Biochemist: What are we binding here, and what do we start from?

Structural biologist: The target is a nucleotidyltransferase domain-containing protein from Thermodesulfobacteriota, and the sequence may be only one domain of it. Proteins of this family typically transfer nucleotides onto other molecules.

Target sequence: MGLPEDLRRQLEAYFAEKEGVRRVILFGSRATSQATCRSDVDLLIVIDEKLPYLERLEKFCDLLLKFPTFEWDLLVWTEEELSKGKDRPFMREILKEGQVIYEREEKS

Biochemist: And the binder is a small helical protein of 87 residues.

Starting binder sequence: QKISLANFYFNEFIIIFKNYDLKGAFVKAIYLYENGDPKITPDYFLRKILKKYRKRKKANPEIEEKLIKLLRRRLRKFFRFIRELLQ

In silico complex, binder last:
Amino acid sequence: MGLPEDLRRQLEAYFAEKEGVRRVILFGSRATSQATCRSDVDLLIVIDEKLPYLERLEKFCDLLLKFPTFEWDLLVWTEEELSKGKDRPFMREILKEGQVIYEREEKS
Amino acid sequence: QKISLANFYFNEFIIIFKNYDLKGAFVKAIYLYENGDPKITPDYFLRKILKKYRKRKKANPEIEEKLIKLLRRRLRKFFRFIRELLQ
């Protein structure tokens, strides 16, 4: 809806190969039909592992290298942090208008 | 309800600042920002977070450049929300 179809498929493959990603939510203008070609790709990446925050971002910095024609804006939270923060203004808006673009299959 | 704008809007940065033991410094800096201290900017917070990060890790400069880009973008969006609330 706000992502090129090829990018959406590539992101699904990308996140499927990353360890510990539970789901990824597209938010911001690309999720709400207000996007232009200059709009950021805003992603909330939900992970399993507690790490210091910049170490979380480090895991996903290669997105910027693999897809250099897009501008990226990444939030990386654990499931626990998401649950505790879901009623706060920033998270409420993301959960209200966001679109799940990747979700891990759980039958391990 | 309007005790601190920082508490109302900074949950995403509270995660960052708790990870680096900077929550108190962040809350104090937001008060200074609300009172017009020109030194309190997105780059001010970026420098504090990076200082703590660099004590823990030796990052490759190219990776660090990407981290700075990502973090600065989040901080700029946060400061935009704070400015809107101060009006």
């Amino acid at each position: 809806m706000g992502l090129p179809e090829d990018l959406r498929r590539q992101l699904e493959a990308y996140f499927a190969e990353k360890e510990g990603v539970r789901r990824v939510i597209l938010f911001g203008s690309r999720a709400t039909s207000q996007a232009t070609c200059r709009s950021d790709v805003d992603l909330l990446i939900v992970i399993d592992e507690k790490l210091p925050y910049l170490e979380r971002l480090e895991k996903f910095c290669d997105l910027l290298l693999k897809f250099p024609t897009f501008e990226w804006d990444l939030l990386v939270w654990t499931e626990e942090e998401l649950s505790k923060g879901k009623d706060r203004p920033f998270m409420r808006e993301i959960l209200k208008e966001g679109q799940v673009i990747y979700e891990r299959e759980e039958k391990s | 309800q309007k005790i601190s704008l920082a508490n109302f809007y900074f949950n995403e940065f509270i995660i960052i600042f708790k990870n680096y033991d900077l929550k108190g410094a962040f809350v104090k800096a937001i008060y200074l920002y609300e009172n017009g201290d020109p030194k309190i900017t997105p780059d001010y917070f970026l420098r504090k977070i990076l200082k703590k990060y660099r004590k823990r890790k030796k990052a490759n400069p190219e990776i660090e450049e990407k981290l700075i880009k990502l973090l600065r973008r989040r901080l700029r969006k946060f400061f935009r929300f704070i400015r809107e609330l101060l009006q």

Structural biologist: Everything we discuss is computed. Nobody has measured binding, and both the structures and the effects of each change are model predictions.

Biochemist: What does the site look like?

Structural biologist: It has two characters. One target helix, running from Tyr53 to Leu65, offers a greasy face with Leu54, Leu57, Cys61, Leu64 and Leu65. Beside it lies an acidic patch made of the target's Asp40, Asp42, Glu71 and Asp73. Pro89 and Phe90 add a further greasy spot, near Leu75 and Trp77. In the starting model, the binder's helix 1 and helix 4 do most of the work. Helix 4 sets Leu67 and Leu70 against the greasy helix, and Lys69, Arg73, Arg74 and Lys77 against the acids.

Biochemist: Start with helix 1. Does serine 4 to alanine make this binder a better binder?

Structural biologist: No, it's predicted to be no different, so the starting design stays the best design so far. Ser4 has no steady contact with the target, while Ala4 rests on the target's Pro89. Alanine is small, so the extra contact is probably too slight to matter.

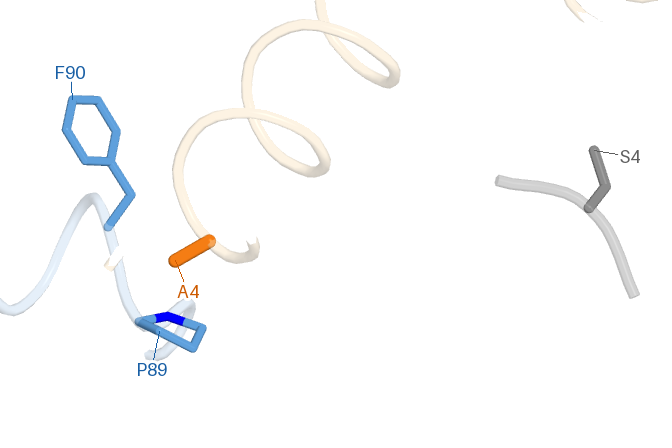
Serine 4 to alanine, with the old side chain in gray, the new one in orange and the target's Pro89 and Phe90 in blue. Only one of the repeated predictions is pictured each time, with dashes for its possible hydrogen bonds; only those that persist from model to model count as bonds in the text.

Biochemist: Next, two changes together: asparagine 19 to glutamate on helix 1, and lysine 69 to arginine on helix 4. Is that variant going to bind the target worse?

Structural biologist: No, better, according to the model, and it becomes the best design so far. Residue 19 keeps its contacts: Asn19 and Glu19 both sit against the target's Pro52 and hydrogen-bond to the backbone of Tyr53. At 69, both side chains form a salt bridge with the target's Glu71, and Arg69 also lies against Leu64. That added contact may help, but the pair can't tell us which change matters.

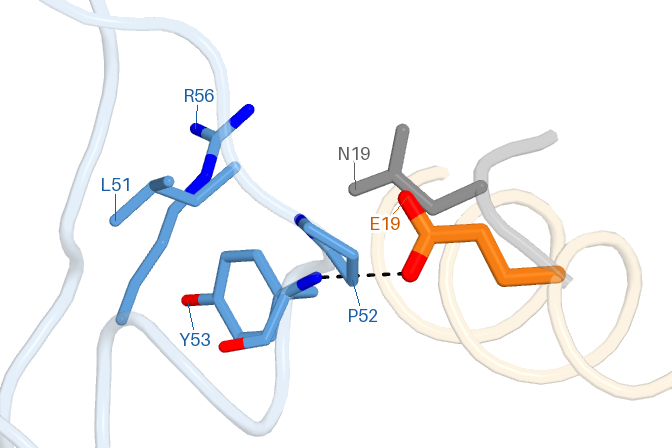
Asparagine 19 to glutamate, shown with the target's Leu51, Pro52, Tyr53 and Arg56.

Biochemist: Now leucine 71 to isoleucine, on helix 4. Should I expect it to leave binding to the target intact, or change it?

Structural biologist: Leave it intact, by the prediction, so the best design so far keeps Leu71. Leu71 touches the target's Leu54 and Leu57, and Ile71 holds on to Leu54 only. The two side chains are equally greasy and the same size, which probably explains the small effect.

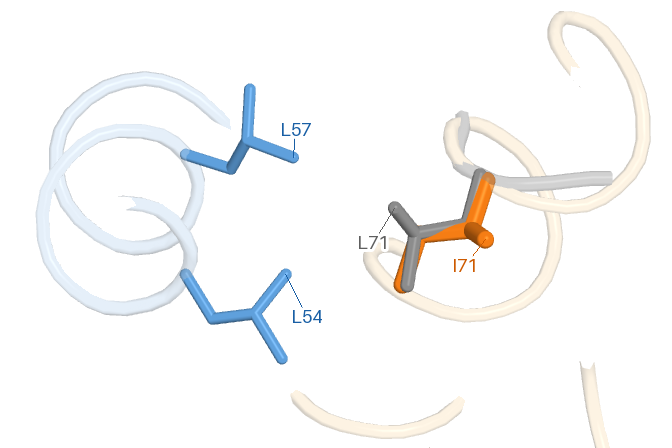
Leucine 71 to isoleucine, shown with the target's Leu54 and Leu57.

Biochemist: Try that same change with a partner: lysine 66 to leucine plus leucine 71 to isoleucine. Does the pair make this a better binder?

Structural biologist: Yes, it's predicted to, and both changes are carried forward. Lys66 lies along the target's Cys61, Leu64 and Leu65, and Leu66 covers the same three residues. An uncharged, greasy side chain should suit that greasy surface better than a charged one. Since isoleucine 71 alone makes no difference, leucine 66 looks like the likelier source of the gain, though it isn't tested alone here.

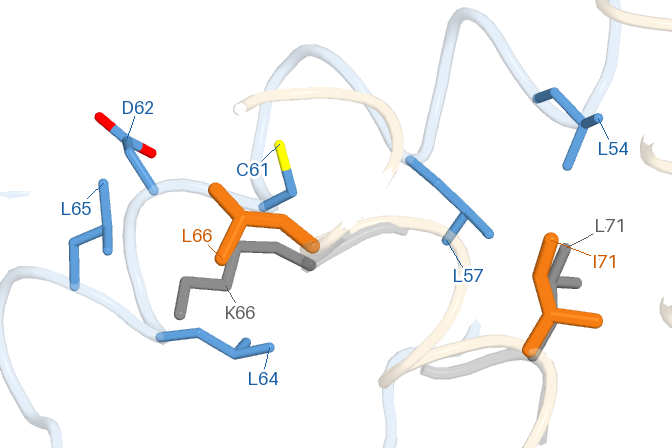
Lysine 66 to leucine with leucine 71 to isoleucine, shown with the target's Leu54, Leu57, Cys61, Asp62, Leu64 and Leu65.

Biochemist: Back near the start of helix 1, is the leucine 5 to lysine variant going to bind the target worse?

Structural biologist: No, better, the model says, and Lys5 joins the best design so far. Leu5 and Lys5 both rest on the target's Phe90, so the contact itself doesn't explain the gain. The target's Glu93 is close by, and lysine's positive charge may suit it, although no salt bridge appears in the model.

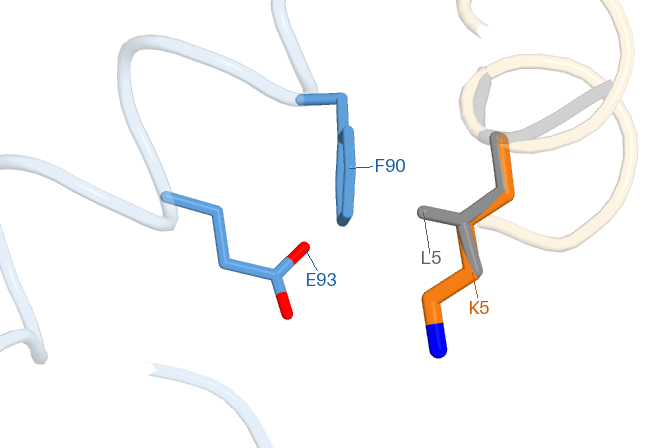
Leucine 5 to lysine, shown with the target's Phe90 and Glu93.

Biochemist: At the far end of helix 4, lysine 77 faces the acidic patch. Should I expect lysine 77 to aspartate to leave binding intact, or change it?

Structural biologist: Change it, for the worse, by the prediction, so Lys77 stays. Lys77 makes salt bridges with the target's Asp40, Asp42 and Asp73. Asp77 loses them all and puts a negative charge close to Asp40 and Asp73. Like charges repel, which is the probable reason.

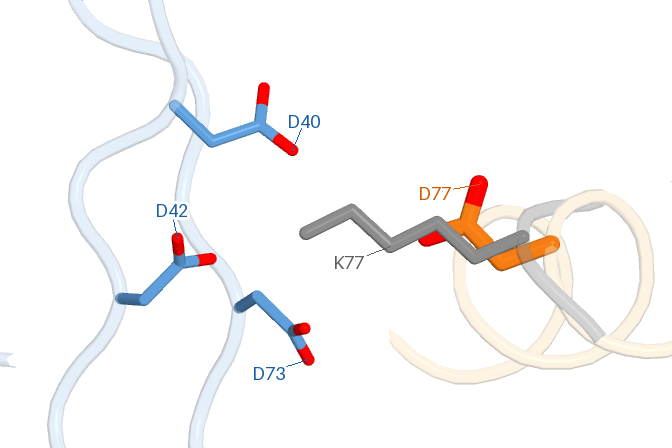
Lysine 77 to aspartate, shown with the target's Asp40, Asp42 and Asp73.

Biochemist: One residue along, does phenylalanine 78 to leucine make this binder a better binder?

Structural biologist: No, a worse one is expected, and Phe78 is kept. Neither Phe78 nor Leu78 has a steady contact with the target, so direct contact can't account for it. Helix 1 does shift its contacts around the target's Phe90, with Lys5 losing its hold there, but whether that causes the drop is unclear.

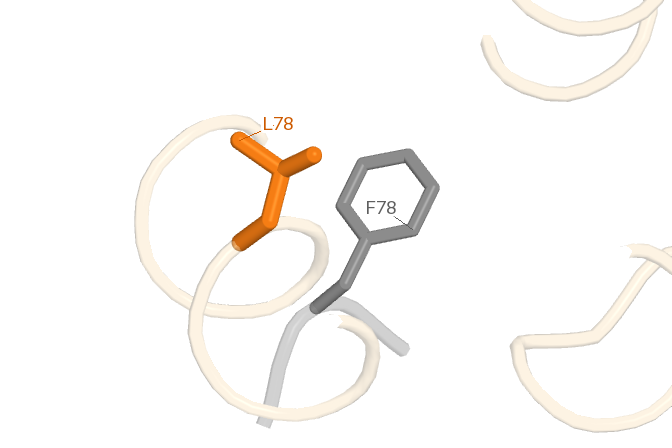
Phenylalanine 78 to leucine, with no target residue close enough to be drawn.

Biochemist: Another pair: tyrosine 20 to phenylalanine on helix 1, and lysine 77 to isoleucine on helix 4. Is this variant going to bind the target worse?

Structural biologist: Yes, worse, by the model's estimate, so neither change is kept. Phe20 stays against the target's Leu54, just as Tyr20 does. Ile77 still touches Asp73 but gives up the salt bridges to Asp40, Asp42 and Asp73. Losing that charge probably hurts, though phenylalanine 20 can't be cleared, because the two come together.

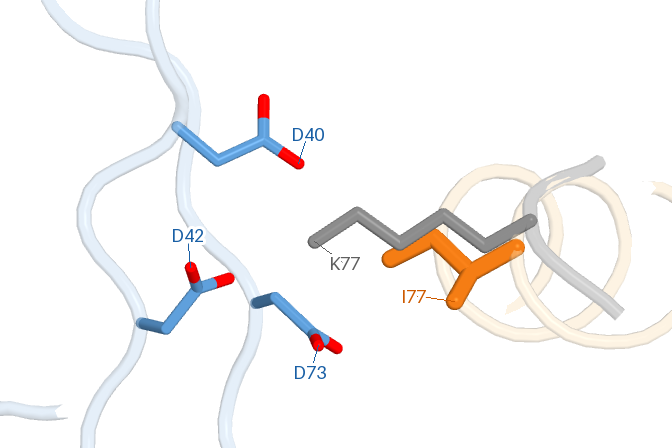
Lysine 77 to isoleucine, shown with the target's Asp40, Asp42 and Asp73.

Biochemist: Take position 20 alone, then. Should I expect tyrosine 20 to methionine to leave binding intact, or change it?

Structural biologist: Change it, for the better, the prediction says, and Met20 enters the best design so far. Both side chains rest on the target's Leu54. Methionine is flexible and has no hydroxyl, so it may settle more easily against a greasy leucine.

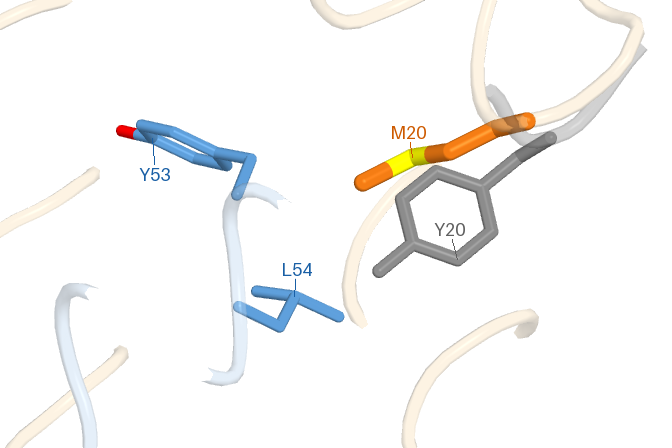
Tyrosine 20 to methionine, shown with the target's Tyr53 and Leu54.

Biochemist: In this new setting, does glutamate 19 to asparagine, the reverse of an earlier change, make a better binder?

Structural biologist: No, a worse one, as modelled, so Glu19 stays. Glu19 sits against the target's Pro52 and hydrogen-bonds to the backbone of Tyr53. Asn19 holds neither steadily here, perhaps because its side chain is shorter. This supports glutamate at 19 in its own right, which the earlier pair couldn't do.

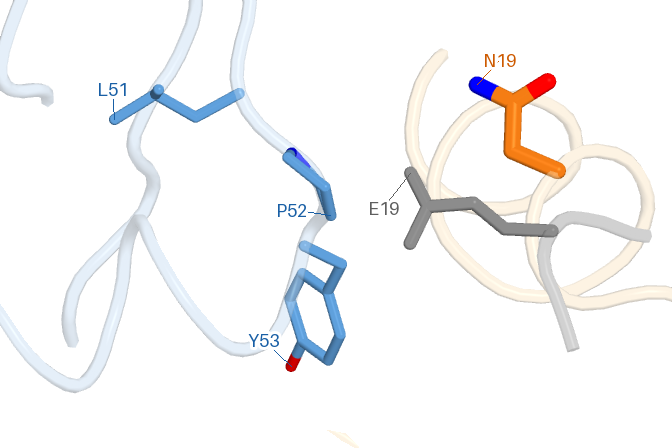
Glutamate 19 to asparagine, shown with the target's Leu51, Pro52 and Tyr53.

Biochemist: Now a loop residue. Is the arginine 56 to tyrosine variant going to bind the target worse?

Structural biologist: Yes, worse, by the prediction, and Arg56 is retained. Arg56 only grazes the target's Leu54 and Glu55, and Tyr56 has no steady contact at all. Removing a positive charge near Glu55 may be part of the cost.

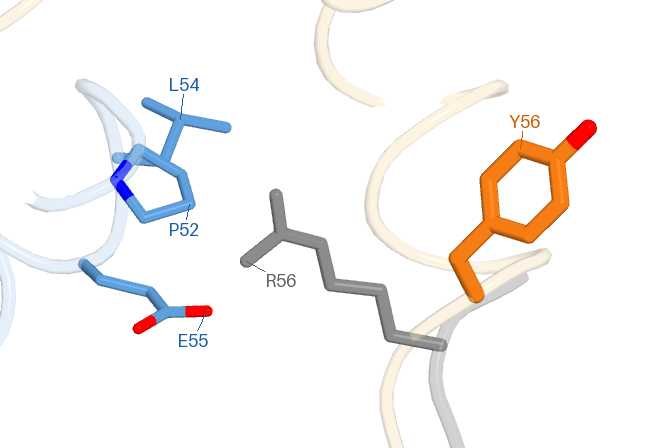
Arginine 56 to tyrosine, shown with the target's Pro52, Leu54 and Glu55.

Biochemist: On helix 1 again, should I expect glutamate 12 to methionine to leave binding intact, or change it?

Structural biologist: Change it, for the worse, in the model's view, so Glu12 remains. Glu12 lightly touches the target's Leu75 and Trp77, while Met12 lightly touches Tyr53 and Leu75. One faint set of contacts replaces another, and that doesn't explain the result.

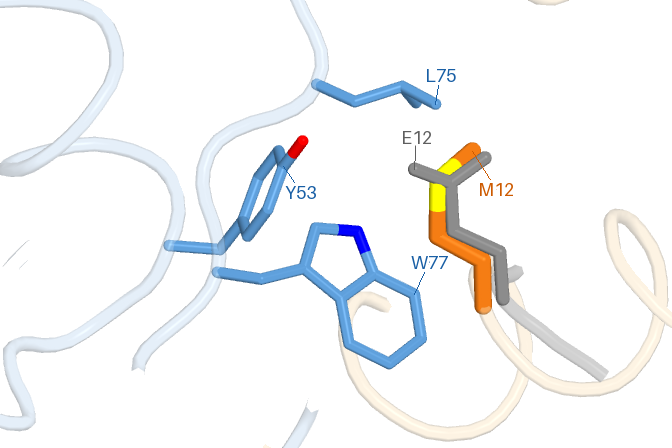
Glutamate 12 to methionine, shown with the target's Tyr53, Leu75 and Trp77.

Biochemist: Helix 2 sits away from the target. Does changing valine 27 to glutamate and tyrosine 33 to valine make a better binder?

Structural biologist: No, a far worse one is predicted, and both original residues stay. None of the four side chains has a steady contact with the target, so the harm must be indirect. Perhaps a charge at 27 or a lost ring at 33 disturbs the binder's own packing, but the pair doesn't separate them.

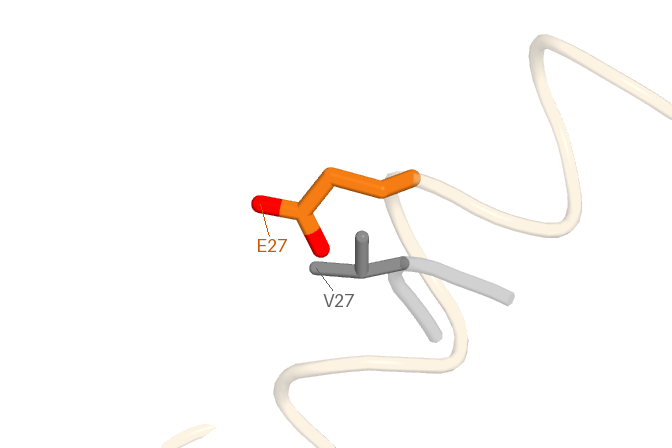
Valine 27 to glutamate, with no target residue close enough to be drawn.

Biochemist: Asparagine 7 to aspartate on helix 1, with alanine 59 to isoleucine in a loop: is that variant going to bind the target worse?

Structural biologist: Yes, worse, by the computed outcome, so neither is adopted. Asn7 and Ala59 have no steady target contacts. Asp7 just reaches the target's Arg88, and Ile59 just reaches Glu58. An aspartate near an arginine ought to be compatible, so the contacts don't explain the loss, nor which change is to blame.

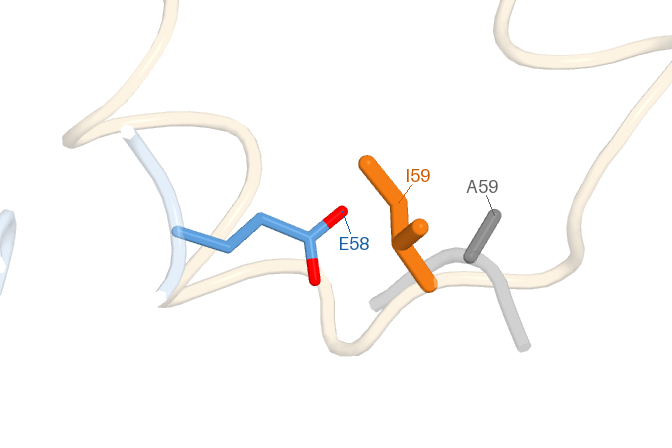
Alanine 59 to isoleucine, shown with the target's Glu58.

Biochemist: Return to helix 4. Should I expect leucine 66 to isoleucine to leave binding intact, or change it?

Structural biologist: Change it, for the worse, the model predicts, so Leu66 stays. Both side chains touch the target's Cys61, Leu64 and Leu65. They are equally greasy but branch differently, so shape may be what counts here.

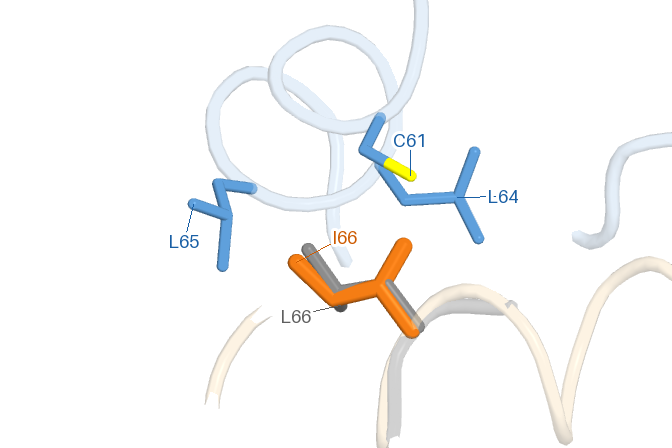
Leucine 66 to isoleucine, shown with the target's Cys61, Leu64 and Leu65.

Biochemist: Does arginine 69 to isoleucine together with isoleucine 71 to glutamine make this a better binder?

Structural biologist: No, a far worse one by the prediction, and the best design so far is unchanged. In it, Arg69 lies against the target's Leu64, and Ile71 against Tyr53 and Leu57. With both changed, the model finds no binding arrangement it can trust, so there are no new contacts to interpret. Placing a polar glutamine on a greasy surface may contribute, but the two effects can't be split.

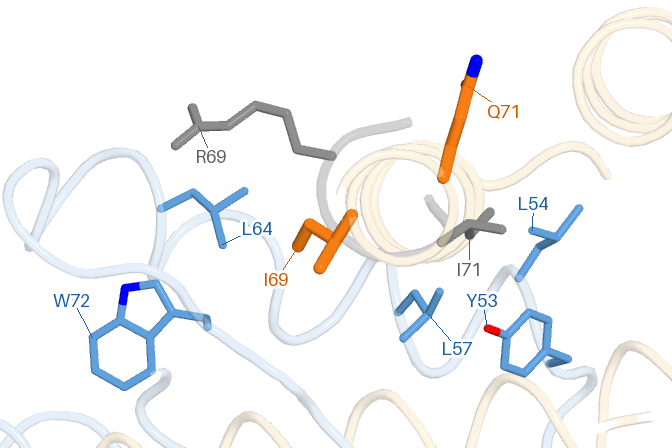
Arginine 69 to isoleucine with isoleucine 71 to glutamine, laid onto the earlier design's pose and shown with the target's Tyr53, Leu54, Leu57, Leu64 and Trp72.

Biochemist: And position 71 alone: is the isoleucine 71 to tyrosine variant going to bind the target worse?

Structural biologist: Yes, far worse, as predicted, so Ile71 stays. Tyr71 still touches the target's Leu57 and trades Tyr53 for Leu54, while the binder's Met20 loses its contact with Leu54. The bulkier ring probably crowds its neighbor.

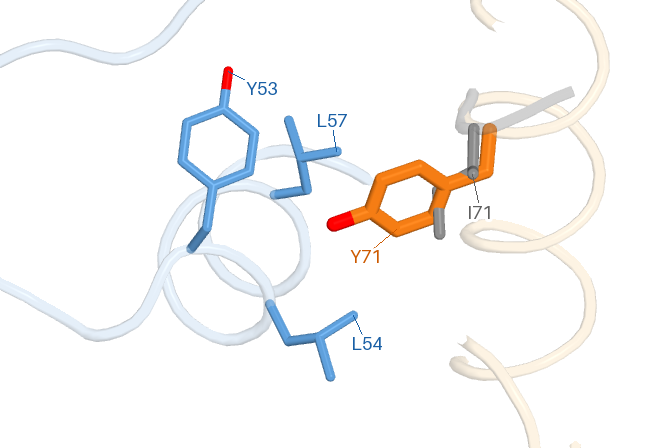
Isoleucine 71 to tyrosine, shown with the target's Tyr53, Leu54 and Leu57.

Biochemist: Which design stands as the overall best?

Structural biologist: The one with methionine 20. It carries six changes from the start: lysine 5, glutamate 19, methionine 20, leucine 66, arginine 69 and isoleucine 71. It is predicted to bind far better than the starting design, with a confident modelled interface.

Final binder sequence: QKISKANFYFNEFIIIFKEMDLKGAFVKAIYLYENGDPKITPDYFLRKILKKYRKRKKANPEIEELLIRLIRRRLRKFFRFIRELLQ

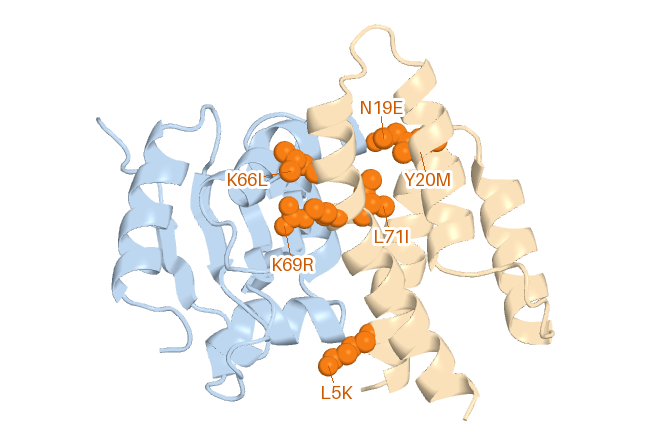
The whole final complex, with the target in pale blue, the binder in pale orange and the side chains that differ from the start as orange spheres.

Biochemist: So what does this target want from a binder?

Structural biologist: The predictions favor greasy side chains of the right shape against the target's helix. Leucine suits position 66 better than isoleucine, and probably better than lysine. Position 71 accepts leucine or isoleucine but not tyrosine, and glutamine there remains unresolved. At 20, methionine is favored over tyrosine.

Biochemist: And the acidic patch?

Structural biologist: It favors positive charge. Keep lysine at 77, since aspartate is predicted to hurt, and isoleucine does badly too, though only in a pair. Arg73 and Arg74 also form salt bridges there, but neither is tested. Arginine at 69 fits the picture without being proven alone.

Biochemist: What about the edges?

Structural biologist: Glutamate is favored at 19, where it reaches the backbone of the target's Tyr53, and lysine is favored over leucine at 5, beside Phe90. Keep Glu12 and Arg56, even though their contacts are faint. Position 4 takes serine or alanine equally well.

Biochemist: And what should a designer avoid?

Structural biologist: Avoid negative charge facing the acids and bulk at 71. Be wary, too, of assuming that residues without target contact are free to change: Phe78 matters in the predictions, and so does at least one of Val27 and Tyr33.